The starting design is an antibody Fv that sits against the helices of YlbF, a cell fate regulator from Halanaerobium. All structures and binding effects described here are computed predictions, plausible but unmeasured. Residues are numbered sequentially along each chain.

Starting design: VH: QVQLVQSGAEVKKPGSSVKVSCKASGGFEFMYEYGWVRQAPGQGLEWVGSVDLFFDTPNYARKFQGRVTITADKSSNIAYMELTSLRFEDTAVYYCARFRDPFIRSLLPGLSDGNDVWGQGTTVTVSS VL: QSALTQPPSASGSPGQSVTISCTGTYNDPGLFDSVSWYQQHAGKVPKLMIFENSKRPSGVPDRFSGSKSGNTASLTVSGLQAEDEADYYCSSEDGGTNTRVFGGGTKLTVL

Target: MATVMEYAEDLAEAIVDSQEFQDLREKEEKMVEDEDAKTMLDELNAKYQQAQMMQQNGQQMSDEQKQELQVMEQKMKQNDKIAEFYEAQNHFNQLMNSVNQVITQKLQGQEEDAE

Predicted structure:
Amino acid sequence: MATVMEYAEDLAEAIVDSQEFQDLREKEEKMVEDEDAKTMLDELNAKYQQAQMMQQNGQQMSDEQKQELQVMEQKMKQNDKIAEFYEAQNHFNQLMNSVNQVITQKLQGQEEDAE
Amino acid sequence: QVQLVQSGAEVKKPGSSVKVSCKASGGFEFMYEYGWVRQAPGQGLEWVGSVDLFFDTPNYARKFQGRVTITADKSSNIAYMELTSLRFEDTAVYYCARFRDPFIRSLLPGLSDGNDVWGQGTTVTVSS
Amino acid sequence: QSALTQPPSASGSPGQSVTISCTGTYNDPGLFDSVSWYQQHAGKVPKLMIFENSKRPSGVPDRFSGSKSGNTASLTVSGLQAEDEADYYCSSEDGGTNTRVFGGGTKLTVL
């Protein structure tokens, strides 16, 4: 009979081999290599850092600056590579939640029996 | 600039449901999630769940999975939490709050998480 | 399964320093890399005191400081004042499940 750790290694291999994990890795690579996505993320990060520095100096973004930021955020939302990576992450998180649920339900069943 | 204003106190019987609302008076912000944290009398803070406005994805604490539904109406800027099959231990103050989206945090670390925005809380009492 | 462990209480005299710990059960990427600290006075909404491990929101005194080393985050309150008496909670994201978790809370008493 395999030990707990031997079963854990088998589970880890199954997770790595899953369609959800492979899809996550593929979509991440495609997003990282996409120049449009990289440019949008770099520009958004710079704008957020600028806003943070303005706030530290007691300043607020103008209405024009807020509008520009909203346009950049909307462009990010419309980028297919970013959206596909997010969806792949959600599918993988659903898999991991299901695995954790199986374990948690088994442990709770033992506690209820031991009452 | 943004304020979260919640609906009023509720008294409910066991087995019933409650739906609490949370209006973002300055409007929703797409790069954040809007979530719910509860606090039972004399107890600590407990995360219930959230909804992501960027991709419209809800996330729930495992303890509440199957009993909670969190939604957001972007046209009215109101988020909702509905909790069903109420029990006595669901008696708590329910806060709505804004949090930086975990996915967005990894991609956009420049987005600050220091802008503290919480609603005033909604007391839900479950009694027979 | 994942939990943030805090001591249930802490105390100090006016002018002293007190450190409150917050220990995570997992050392997973995305869990515990961005710790927040909240202050809650009785009957009030929580107030953010520290975010991103060590940063202070505008308006929070610099006698509140945060740090993180490995699986443990710390909130240090120096120059204790009577108004610092409150409950303090740490919080972090669980990146493996896209959820959030709060510590059990620490009641800080100023003697």

The heavy chain makes most of the contacts. In CDR-H3, F103, L107 and L108 cover a largely hydrophobic target surface that includes M31, L41, L44, M76, I82 and F85. CDR-H2 lies along target M76, K77, A83 and Y86, while light-chain T97 reaches target N97. Each design below mutates the baseline, meaning the best design so far, and is compared with it.

## Design 1: heavy-chain L108→P

This CDR-H3 leucine rests among target L41, L44, N45, Y48 and M76. Here L108→P is predicted to lower binding sharply, and no reliable placement of the binder emerges. Proline has less reach than leucine and restricts the backbone, so it probably both empties a hydrophobic site and distorts the loop.

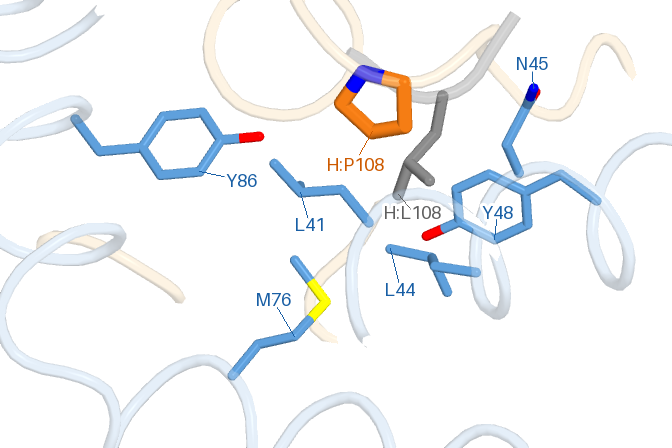
Heavy-chain L108→P, with the old side chain in gray, the new one in orange, and target residues including L41, L44, Y48 and M76 in blue. The close-ups each come from a single predicted structure, whose polar contacts are dashed; the text counts only contacts that most of the models share.

## Design 2: heavy-chain L107→F and L111→D

In CDR-H3, L107 contacts target M31, L41 and F85, and its backbone hydrogen-bonds to target N45. L111 lies against target Y48. Carrying both mutations, the design is predicted to be a far weaker binder than the baseline, and its position on the target is uncertain. Phenylalanine may crowd a site that fits leucine, or aspartate may be costly beside an aromatic ring. The pair cannot tell us which matters.

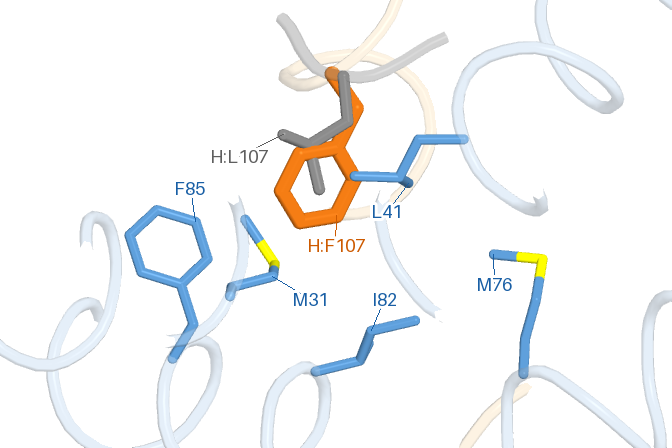
Heavy-chain L107→F with target M31, L41, M76, I82 and F85.

## Design 3: heavy-chain F103→N

The ring of F103, also in CDR-H3, sits against target I82, F85 and Y86. Predicted engagement of the target by this variant persists essentially unchanged, and the baseline stays. Asparagine gives up I82 and F85, but touches target Y86 and Q89 and hydrogen-bonds to N93. The position seems to border both hydrophobic and polar surfaces, so one kind of contact can replace the other.

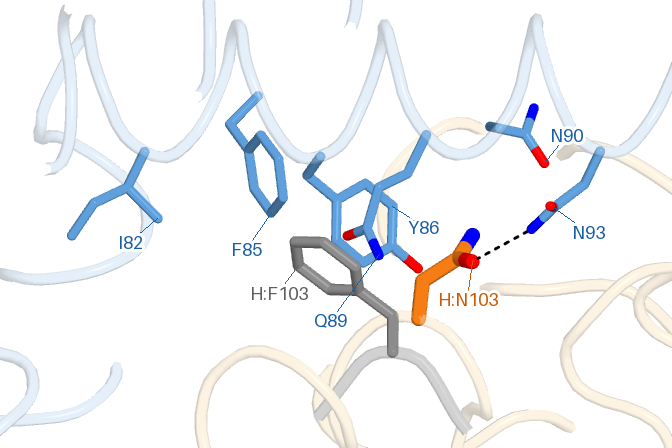
Heavy-chain F103→N with target I82, F85, Y86, Q89 and N93.

## Design 4: heavy-chain F54→L

F54 in CDR-H2 contacts target M76 and K77. Here F54→L raises predicted binding, and this design becomes the baseline. Leucine keeps K77 but lets go of M76, while heavy-chain L111 gains target Q49. The contacts do not fully explain the gain, though a smaller hydrophobic side chain may seat more easily against the helix.

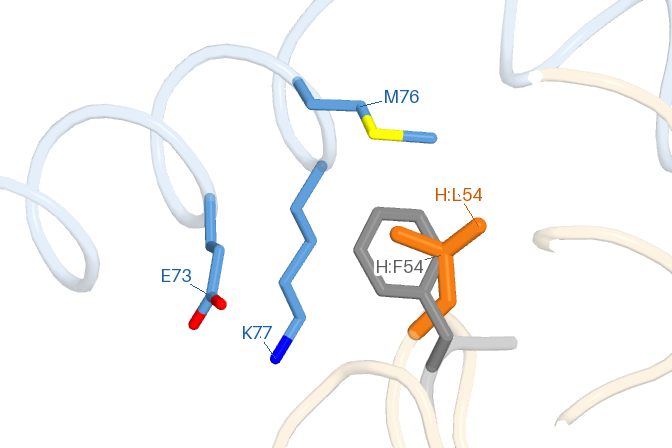
Heavy-chain F54→L with target E73, M76 and K77.

## Design 5: heavy-chain D52→E and S112→D, light-chain G96→F

Heavy-chain D52 in CDR-H2 hydrogen-bonds to target Y86, and the backbone of S112 in CDR-H3 bonds to target Q52. Light-chain G96 in CDR-L3 only grazes target N93. Carrying these mutations, the design is expected to be a stronger binder than the baseline, and all three go forward.

Heavy-chain E52 keeps the bond to Y86. D112 hardly reaches Q52, but its neighbor D113 now does. Light-chain F96 settles against target N93 and M96, and the backbone of light-chain G95 bonds to N93. Adding a ring where there was no side chain plausibly buries more surface, although no single mutation can be given the credit.

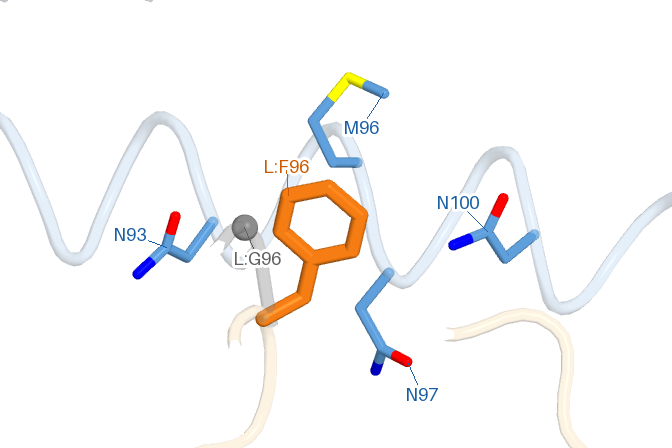
Light-chain G96→F with target N93, M96, N97 and N100.

## Design 6: light-chain T97→S

T97 in CDR-L3 leans on target N97. Modelled engagement by the serine variant holds about level, so threonine stays. Serine lacks a methyl group and only brushes N97, which suggests that this contact contributes little.

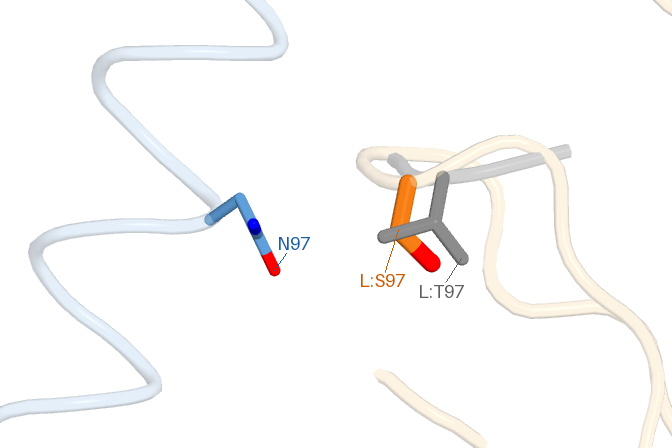
Light-chain T97→S beside target N97.

## Design 7: heavy-chain I104→F and S106→R

In CDR-H3, I104 skims target M76 and S106 hydrogen-bonds to target Q89. Here the pair is predicted to lower binding and is not kept. F104 gains target L44 and M76, but R106 loses the bond to Q89, and light-chain G95 and F96 both disengage from target N93. Two bulkier side chains may displace the neighboring loop, costing more than the added hydrophobic contact returns.

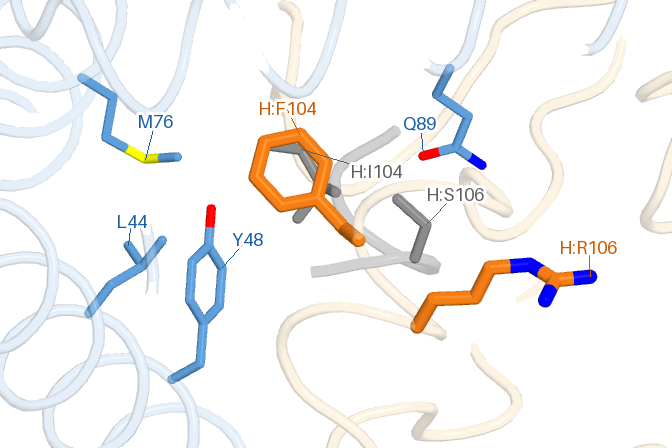
Heavy-chain I104→F and S106→R with target L44, Y48, M76 and Q89.

## Design 8: light-chain N27→Q

N27 in CDR-L1 makes only glancing contact with target T104 and Q108. Carrying N27→Q, the design probably binds no differently from the baseline, which is retained. The longer amide hydrogen-bonds to target E111. At the edge of the interface, such a bond may be worth little more than the bonds to water it replaces.

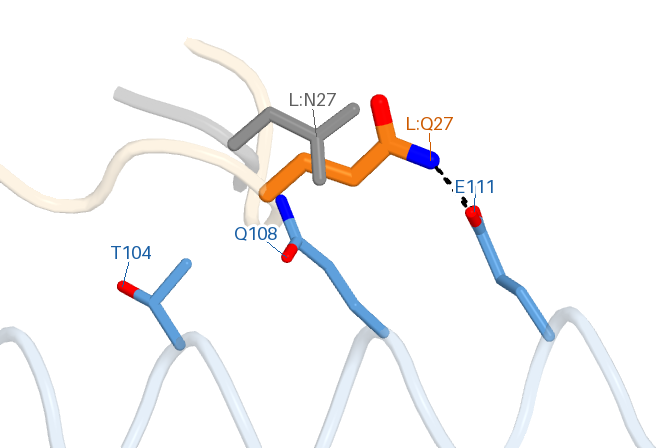
Light-chain N27→Q with target T104, Q108 and E111.

## Design 9: heavy-chain E29→R

E29 in CDR-H1 lies just within reach of target M61. Predicted engagement by the arginine variant wanes, and glutamate stays. R29 only grazes target Y48 and M61, and the adjacent heavy-chain F30 loses target L44. The charge reversal may be unfavorable near target K66, or the long side chain may unsettle the loop.

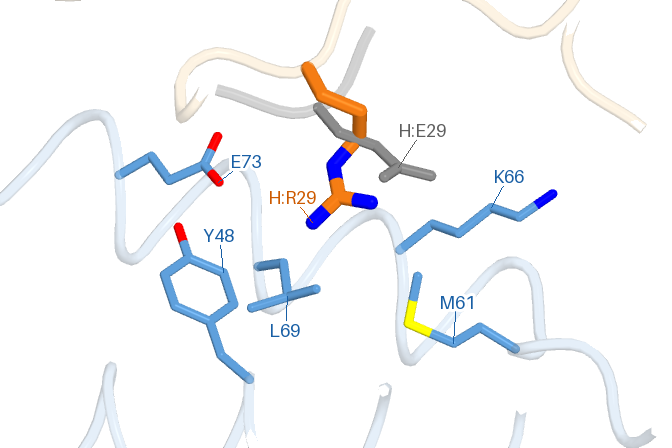
Heavy-chain E29→R with target Y48, M61, K66, L69 and E73.

## Design 10: heavy-chain G26→E

G26, earlier in CDR-H1, has faint contact with target K66. Here G26→E keeps predicted binding steady and is not adopted. Glutamate forms a salt bridge with K66 and a hydrogen bond to target Q60, while heavy-chain D113 loses target Q52. The new polar contacts may simply be offset by the cost of shedding water and losing glycine's backbone freedom.

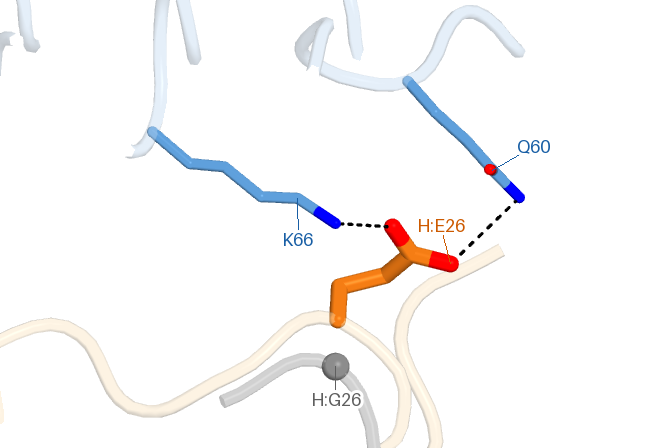
Heavy-chain G26→E with target Q60 and K66.

## Design 11: heavy-chain F30→Y and N115→G

F30 in CDR-H1 nestles against target L44, E73 and M76, while N115 in CDR-H3 skims target Q55. Carrying both mutations, the design is likely a weaker binder than the baseline and is set aside.

The binder moves on the target. Y30 only brushes target E73 and Q74, and G115 makes no lasting contact. Heavy-chain F103 loses target I82, and heavy-chain L107 loses target F85. The tyrosine hydroxyl may be unwelcome beside L44 and M76, but glycine could also loosen CDR-H3.

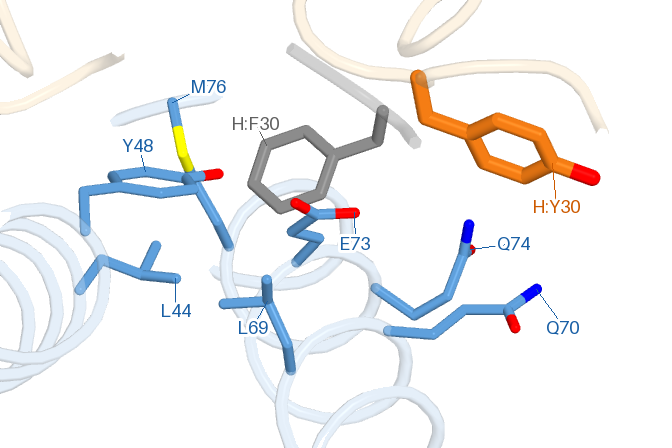
Heavy-chain F30→Y with target L44, E73, Q74 and M76.

## Design 12: heavy-chain S106→V and light-chain Y26→E

Heavy-chain S106 hydrogen-bonds to target Q89. Light-chain Y26 in CDR-L1 rests on target L107 and hydrogen-bonds to target E111. Engagement by this variant is computed to weaken, so the baseline stands.

V106 touches target F85 but has no hydroxyl to offer Q89. Light-chain E26 leaves the target, perhaps repelled by E111. As in design 7, replacing S106 coincides with the light chain losing target N93, though each case includes a second mutation.

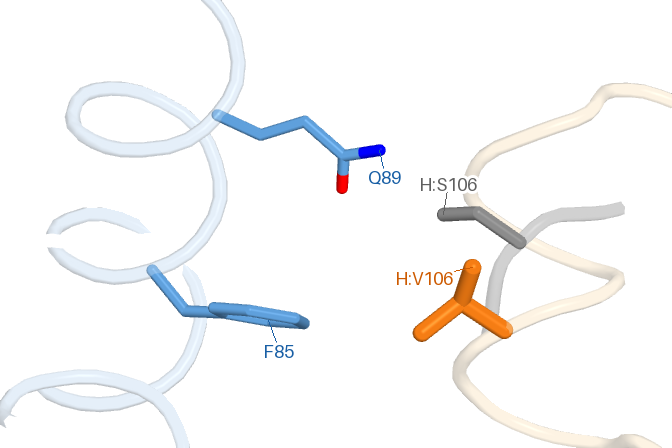
Heavy-chain S106→V with target F85 and Q89.

## Design 13: light-chain N27→R

We return to N27 and its light touch on target T104 and Q108. Here N27→R leaves predicted binding about where it was, and asparagine stays. Arginine forms a salt bridge with target E111. Since neither this nor glutamine's hydrogen bond helps, the position seems tolerant and of little influence.

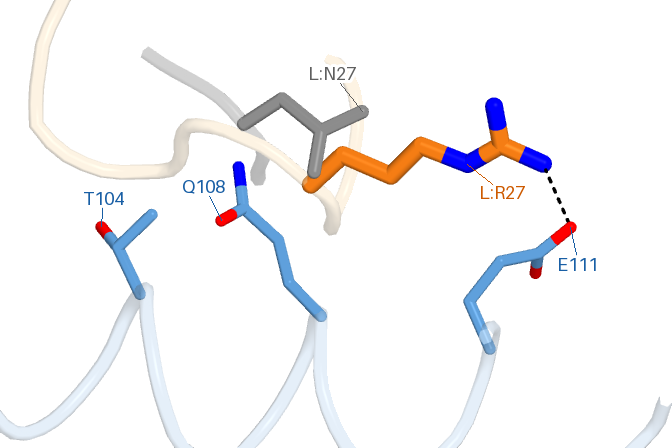
Light-chain N27→R with target T104, Q108 and E111.

## Design 14: light-chain Y26→Q and F96→W

Y26 contacts target L107 and E111, and F96 lies against target N93 and M96. Carrying both mutations, the design is predicted to bind more weakly than the baseline and is dropped.

Q26 has no persistent contact. Neutral glutamine disengages just as glutamate did, so the missing tyrosine may matter more than charge. W96 keeps M96 but trades N93 for target F92, and light-chain G95 loses its bond to N93. Either mutation could account for the decline.

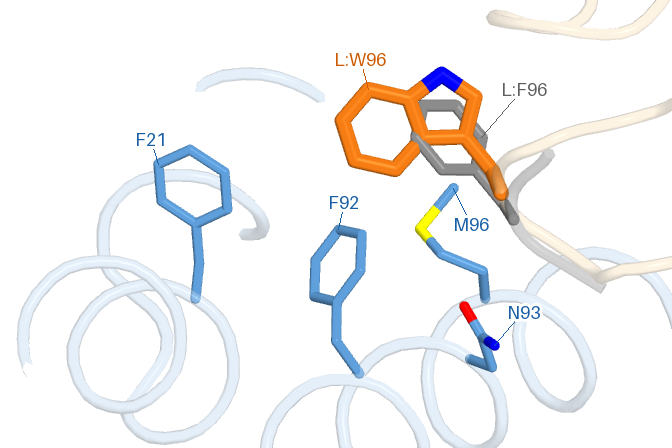
Light-chain F96→W with target F21, F92, N93 and M96, the old binder being laid onto the new pose.

## Design 15: heavy-chain M31→V and light-chain N98→K

In the baseline, heavy-chain M31 in CDR-H1 contacts target Y48, while light-chain N98 in CDR-L3 has no regular partner. Predicted engagement by this variant intensifies, and it becomes the baseline.

V31 touches both target L44 and Y48, and heavy-chain E29 gains a hydrogen bond to Y48. Light-chain K98 only grazes target Y86 and N90. Compact valine may let CDR-H1 fit more closely, but the two mutations are not separated. The bond from light-chain G95 to target N93 disappears here too, so it seems dispensable.

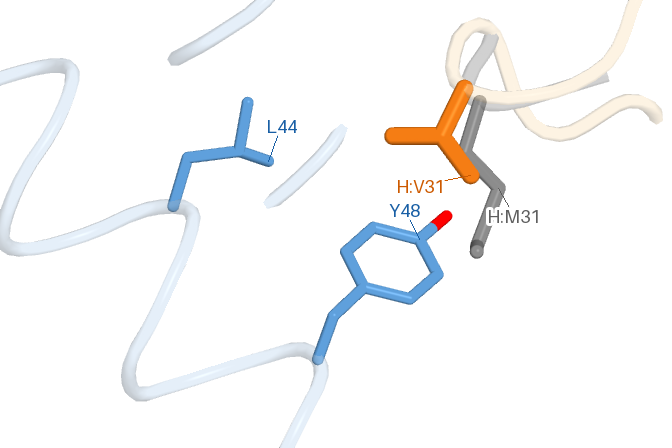
Heavy-chain M31→V with target L44 and Y48.

## What the target wants from a binder

The best design overall is design 15, predicted to bind far better than the start, with a confidently modelled interface. It carries heavy-chain M31→V, D52→E, F54→L and S112→D, and light-chain G96→F and N98→K.

Final design: VH: QVQLVQSGAEVKKPGSSVKVSCKASGGFEFVYEYGWVRQAPGQGLEWVGSVELLFDTPNYARKFQGRVTITADKSSNIAYMELTSLRFEDTAVYYCARFRDPFIRSLLPGLDDGNDVWGQGTTVTVSS VL: QSALTQPPSASGSPGQSVTISCTGTYNDPGLFDSVSWYQQHAGKVPKLMIFENSKRPSGVPDRFSGSKSGNTASLTVSGLQAEDEADYYCSSEDGFTKTRVFGGGTKLTVL

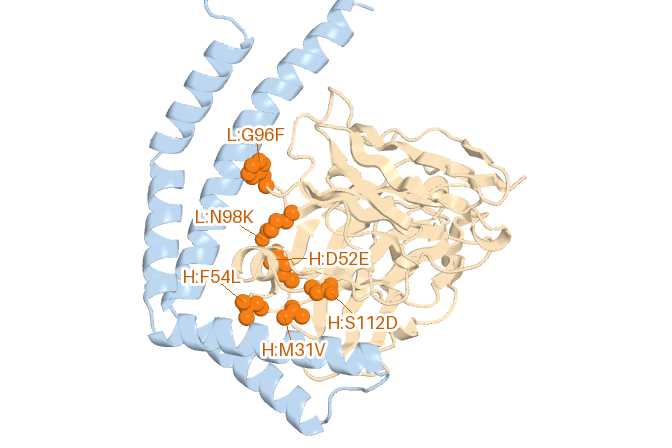
The whole final complex, with the target in pale blue, the binder in pale orange, and side chains that differ from the start as orange spheres.

The predictions favor a hydrophobic center built from well-fitted side chains. Heavy-chain leucines at 107, 108 and 111 cover target M31, L41, L44, Y48 and F85, while heavy-chain F30 and V31 meet target L44, Y48 and M76 between them. At heavy-chain 54, leucine is preferred to phenylalanine, the only gain traced to a single mutation. Heavy-chain 103 accepts either phenylalanine or asparagine.

Around that center, the favored design has an acidic heavy-chain 52 bonding to target Y86, glutamate at heavy-chain 29 bonding to Y48, and serine at heavy-chain 106 bonding to Q89. Light-chain F96 extends the interface to target N93 and M96. Light-chain Y26 appears worth keeping, though it is not among the final model's main contacts.

The predictions argue most directly against proline at heavy-chain 108 and arginine at heavy-chain 29. Paired mutations also counsel against enlarging heavy-chain L107 while charging L111, adding a hydroxyl to F30, or replacing S106, though individual blame is uncertain. Extra hydrogen bonds and salt bridges at the rim, from heavy-chain 26 or light-chain 27, bring no predicted gain.